Designing an antibody Fv against an Rrf2 family transcriptional regulator

The binder covers a mostly helical surface on an Rrf2 family transcriptional regulator from Bacteroidota, where aromatic side chains lie among acidic and basic ones. All structures and binding outcomes here are computed predictions, and none comes from an assay.

Target sequence: MLSNTCKYAIRALIYLGRFSDGKGTKIGIKKISSELDIPTPFLGKILQNLVKQKVLVSTKGPNGGFGLGKPKDEISLYDIVSIIDGEDFFKNCLISMEPCSTHHEQGQPCPVHKSFSEVREKLYKFYCETTLATVIDDMEGHEDLIKM

Starting Fv: VH: QVQLVQSGGEVKKPGASVKVSCKASGYTDHRQKFSWVRQAPGQGLEWMGWINPFVEYANYEQKFQGRVTMTTDTSTGTAYMELRSLTSDDTAVYYCARSNFRPGSRDGGGPMPVWGQGTTVTVSS VL: DIQLTQSPDSLAVSLGERATINCKSSQSLYNSRFKKDMLAWYQQKPGQPPKLLIYWASYRYSGVPDRFSGSGSGTDFTLTISSLQAEDVAVYYCQQVNDDPYTFGGGTKVDIK

The prefixes H: and L: mark the binder's heavy and light chains, and unprefixed residues belong to the target. Numbering is sequential along each chain. Each trial modifies the current lead, initially the starting Fv, and is compared with it.

1. Does binding rise after H:Y57G/H:G104D/H:D107T/L:R33S? No, it is predicted to fall sharply. In the lead, H:Tyr57 of CDR-H2 rests against Ser117, Glu118 and Glu121, while L:Arg33 of CDR-L1 meets Phe126, Thr130 and Thr134. Glycine and serine probably cover less of these patches, but the variant cannot be placed reliably on the target.

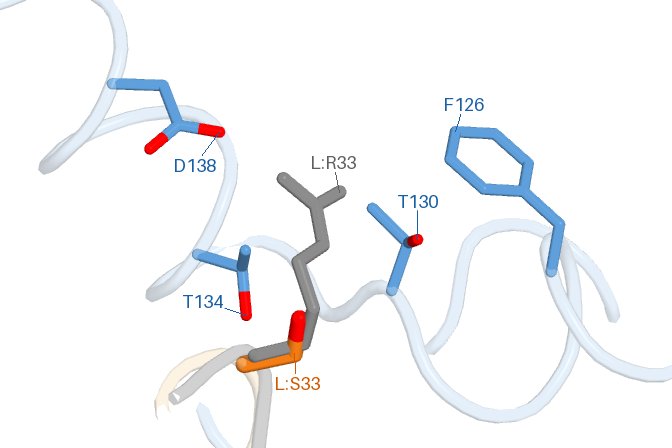
L:R33S is overlaid on the earlier pose near Phe126, Thr130 and Thr134, with the old side chain gray, the new one orange and target residues blue. In every panel, a dashed line is a polar contact in that particular model; the description keeps to bonds found in a majority of the models.

2. Is there any binding benefit from H:W50N/H:N52D/H:D107E/L:Y102N? None, and the set is a predicted liability. In the lead's CDR-H2, H:Trp50 lies against Glu121 and H:Asn52 hydrogen-bonds to it. The variant's position is uncertain, but removing the ring and putting a negative aspartate beside that glutamate plausibly both hurt.

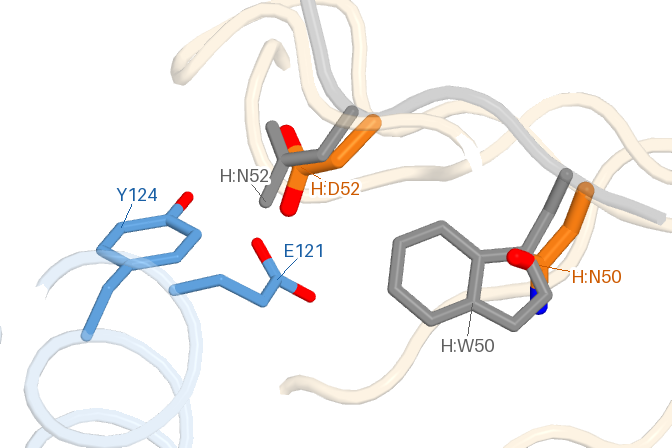
H:W50N/H:N52D is shown with Glu121 and Tyr124.

3. Is this binder improved by H:F101Y/H:G104S? It appears so in the prediction. H:Phe101 of CDR-H3 has no lasting contact, whereas tyrosine hydrogen-bonds to Glu121 and lies along Tyr124, Lys125 and Cys128. Neighbouring H:Arg102 also reaches Cys128. The added hydroxyl may anchor the ring, although H:Ser104, with no stable contact here, could help by shaping the loop. This variant becomes the current lead.

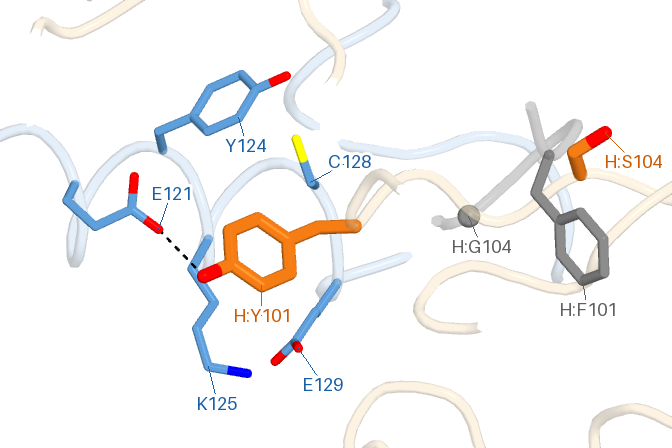
H:F101Y/H:G104S appears near Glu121, Tyr124, Lys125 and Cys128, with the old binder overlaid on the new pose.

4. Does H:R31L/L:N98A weaken binding? Yes, it is predicted to. H:Arg31 of CDR-H1 leans on Tyr78, forms a salt bridge with Glu87 and makes a backbone hydrogen bond to Tyr124. Leucine keeps none of this, and H:His30 also loses its bond to Glu87. Since L:Asn98 only grazes Lys125, losing a positive side chain beside an acidic patch is the likelier cause.

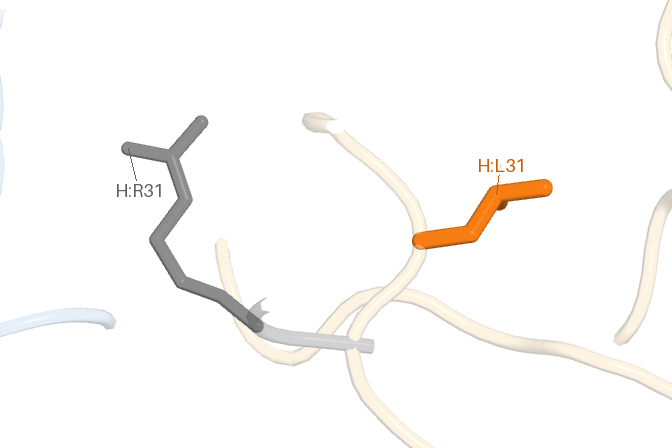
H:R31L is shown with the old binder overlaid on the new pose.

5. Does binding rise after H:H30W/H:W50G/H:P103S/L:R33M? No, computed binding falls steeply. The heavy-chain substitutions give up the hydrogen bond from H:His30 to Glu87, the cover H:Trp50 gives Glu121, and the fit of H:Pro103 against Ser76 and Thr131. L:Met33 holds only Phe126. New contacts elsewhere, including H:Glu56 with Cys100 and Ser101, apparently cannot compensate.

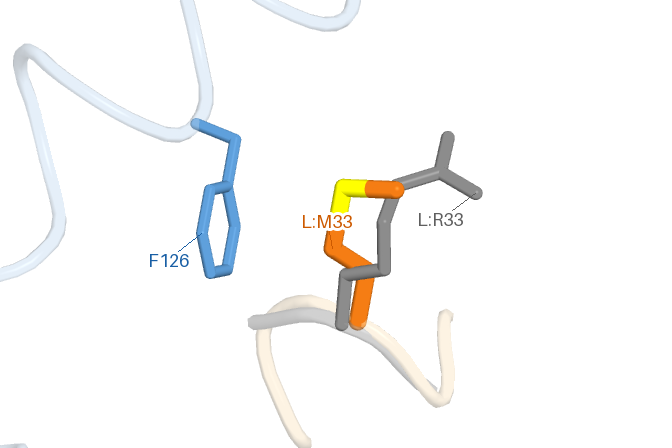
L:R33M appears beside Phe126, with the old binder overlaid on the new pose.

6. Is there any binding benefit from H:V55L/H:G110R/L:N31D/L:F34L? Yes, a predicted benefit. H:Arg110 in CDR-H3 forms a salt bridge with Glu129 where glycine offers nothing, though it also approaches the positive Lys125. H:Leu55 keeps valine's packing against Arg120, Glu121 and Tyr124 but loses a backbone hydrogen bond. L:Leu34 stays on Glu129, L:Asp31 has no firm contact, and H:Arg31 gains a salt bridge with Asp79. Better charge pairing may explain the gain, and the whole set is carried forward.

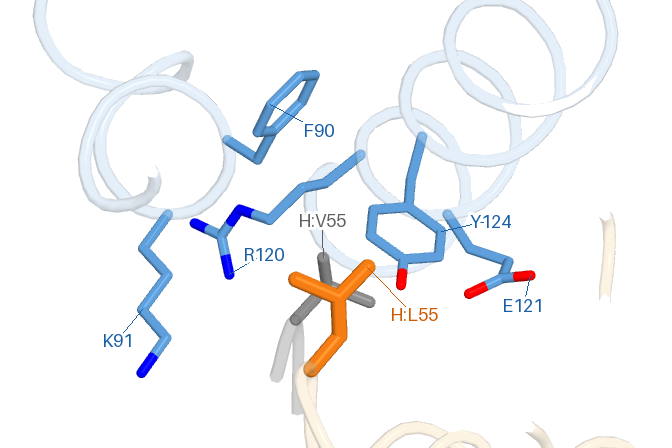
H:V55L is shown with Arg120, Glu121 and Tyr124.

7. Is this binder improved by H:H30P/H:R106K/L:R33L/L:P101T? It appears so, as modelled binding strengthens. H:Pro30 trades histidine's bond to Glu87 for packing against Tyr78 and a backbone hydrogen bond to Tyr124. L:Leu33 retains Phe126 and adds Glu129, while the other substituted residues stay clear of the target. Compact nonpolar side chains may suit these aromatic patches, although L:Asp100 now sits near the similarly charged Glu118. This variant becomes the current lead.

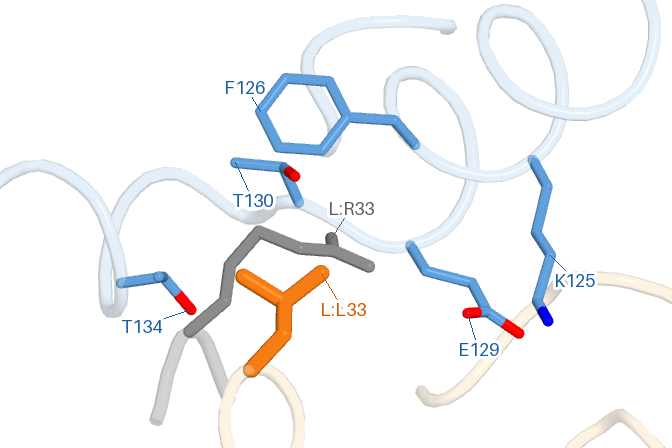
L:R33L is shown with Phe126, Glu129 and Thr130.

8. Does H:N52T/H:P111V/L:L33N/L:V97I weaken binding? Yes, greatly, according to the prediction. H:Thr52 touches Tyr124 but lacks asparagine's hydrogen bond to Glu121. L:Asn33 bonds to Thr130 in place of leucine's packing against Phe126 and Glu129, and H:Pro30 loses its bond to Tyr124. The other substituted sites make no lasting contact, so these exchanges are the more likely cause.

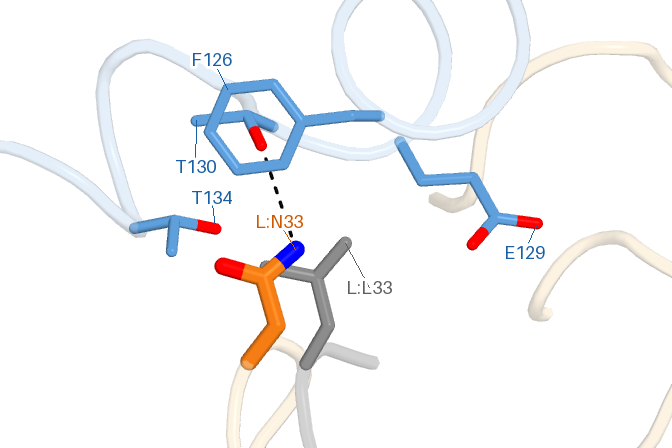
L:L33N is shown with Phe126, Glu129 and Thr130.

9. Does binding rise after H:K33F/L:D37N? No, it is predicted to stay about flat. H:Lys33 pairs with Glu121 in the starting Fv, but no longer does in the current lead. Neither this CDR-H1 site nor the CDR-L1 site holds the target before or after substitution, which may explain the tolerance. The pair is not kept.

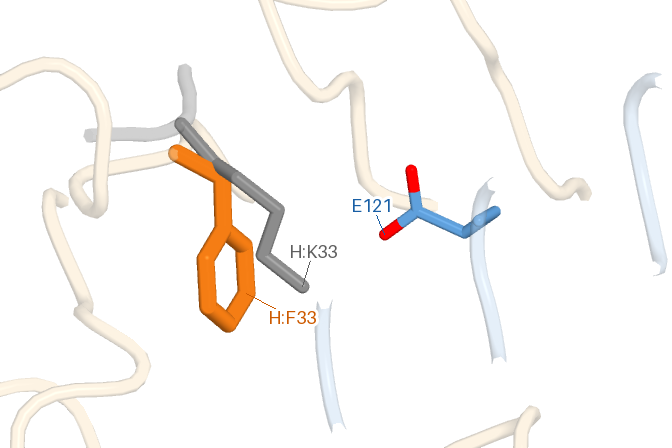
H:K33F is shown with Glu121.

10. Is there any binding benefit from H:P30H/H:S104G/H:R110G/L:L34F? None, as these returns to starting residues are a large predicted liability. The glycines give up contact with Glu74 and the salt bridge to Glu129. H:His30 hydrogen-bonds to Tyr78 and Glu87 in place of proline's contacts. L:Phe34 still meets Glu129, but L:Lys35 loses its salt bridge with Asp137. The cost may be spread across several loops.

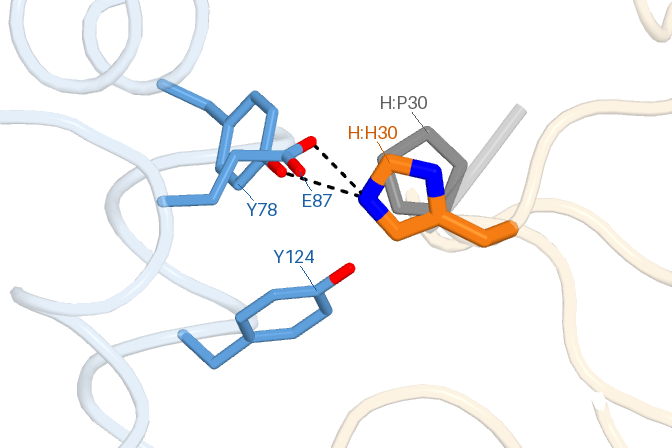
H:P30H is shown with Tyr78, Glu87 and Tyr124.

11. Is this binder improved by H:P30L/H:F54K/H:R110Q/L:D100H? It appears not, and predicted binding is much worse. In the lead, H:Phe54 of CDR-H2 nestles among Glu87, Phe90, Lys91 and Tyr124. Lysine would bring a charge into that partly aromatic site, and H:Gln110 cannot form a salt bridge with Glu129. No dependable pose emerges to confirm either explanation.

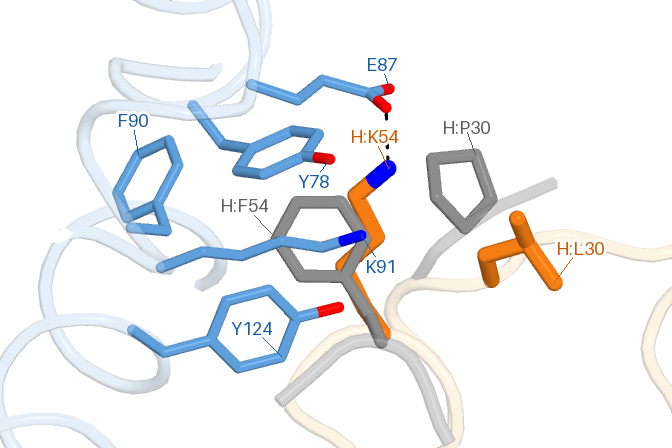
H:P30L/H:F54K is shown with Tyr78, Glu87, Phe90, Lys91 and Tyr124.

12. Does H:P30H/H:N52L/H:F54W/H:S104G weaken binding? Yes, the computed loss is large. H:Trp54 keeps phenylalanine's partners and adds Tyr78, but the binder shifts. H:Leu52 cannot make asparagine's hydrogen bond to Glu121, H:His30 makes no stable contact, H:Gly104 leaves Glu74, and H:Arg31 parts from Asp79. The bulkier ring or the missing polar anchor may displace the loops.

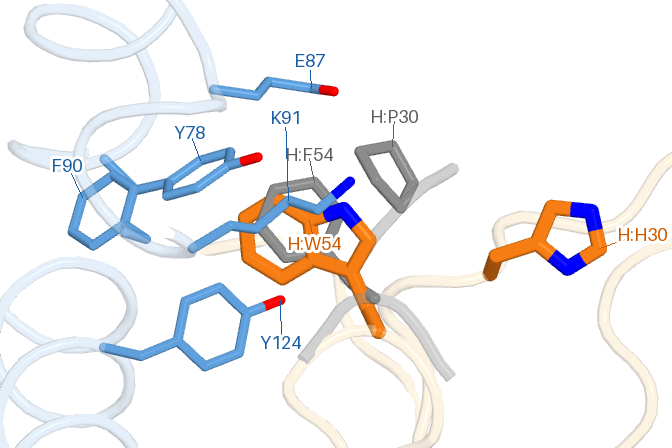
H:P30H/H:F54W is shown with Tyr78, Glu87, Phe90, Lys91 and Tyr124.

13. Does binding rise after H:F54L/H:R110G? No, it is predicted to drop far. H:Leu54 still touches Glu87, Lys91 and Tyr124 but misses Phe90, which H:Leu55 now meets. H:Gly110 forfeits the salt bridge to Glu129, and H:Tyr101 and L:Leu33 lose that residue too. Both the aromatic ring and the positive charge plausibly matter, but their shares cannot be separated.

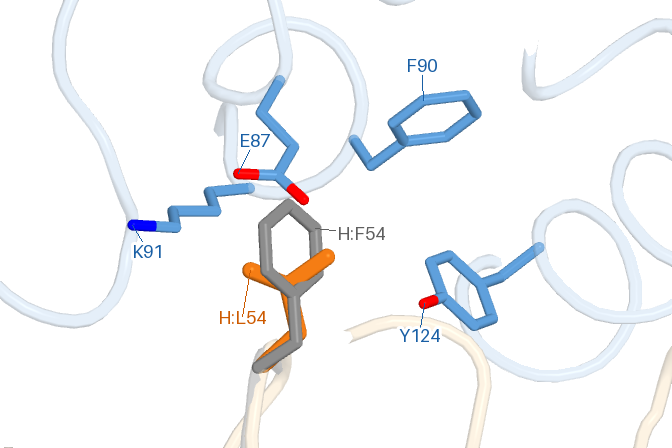
H:F54L is shown with Glu87, Phe90, Lys91 and Tyr124.

14. Is there any binding benefit from H:F54L/H:P103I/H:R110Y/L:D100L? None, and the predicted liability is severe. Replacing L:Asp100 should ease repulsion from Glu118, but the set also removes the ring beside Phe90, along with the proline and arginine that engage Glu129. Those losses may dominate, though the variant's placement is too uncertain to assign new contacts.

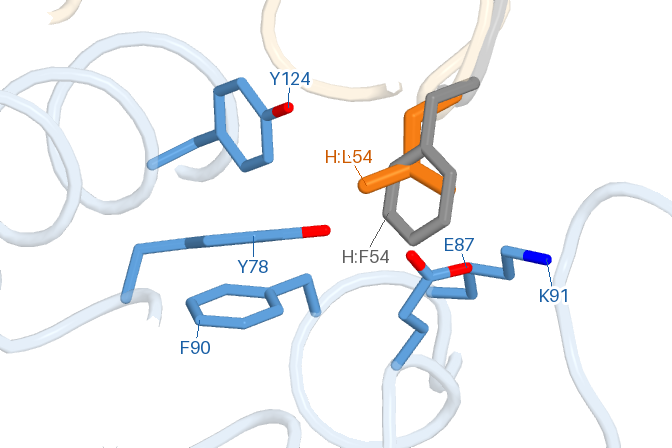
H:F54L is shown with Tyr78, Glu87, Phe90, Lys91 and Tyr124.

The best design overall is the lead from trial 7, which carries the substitutions of trials 3, 6 and 7. It is predicted to bind far better than the starting Fv, with moderate confidence in its modelled interface.

Final Fv: VH: QVQLVQSGGEVKKPGASVKVSCKASGYTDPRQKFSWVRQAPGQGLEWMGWINPFLEYANYEQKFQGRVTMTTDTSTGTAYMELRSLTSDDTAVYYCARSNYRPSSKDGGRPMPVWGQGTTVTVSS VL: DIQLTQSPDSLAVSLGERATINCKSSQSLYDSLLKKDMLAWYQQKPGQPPKLLIYWASYRYSGVPDRFSGSGSGTDFTLTISSLQAEDVAVYYCQQVNDDTYTFGGGTKVDIK

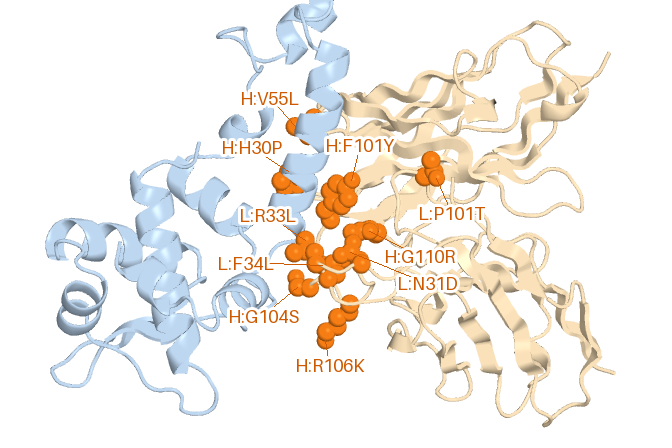
The final complex shows the target in pale blue and the binder in pale orange, with side chains that differ from the start as orange spheres.

The predictions favor a binder that covers the helix from Ser117 to Glu129 with aromatic rings and gives its acids polar partners. Around Glu121, that means hydrogen bonds from H:Asn52 and H:Tyr101, flanked by H:Trp50 and H:Tyr57. They favor phenylalanine at H:54 against Phe90 and Tyr124, with nonpolar packing from H:Pro30 at Tyr78, H:Leu55 at Tyr124 and L:Leu33 at Phe126. Positive side chains suit the surrounding acids: H:Arg31 for Asp79, H:Arg110 for Glu129 and L:Lys35 for Asp137.

The changes to avoid are shrinking the CDR-H2 aromatics, replacing H:Asn52 or H:Phe54, and removing the charge from H:Arg31 or H:Arg110. Because every trial combines substitutions, these preferences are inferred from groups of changes, and no single substitution has its effect established.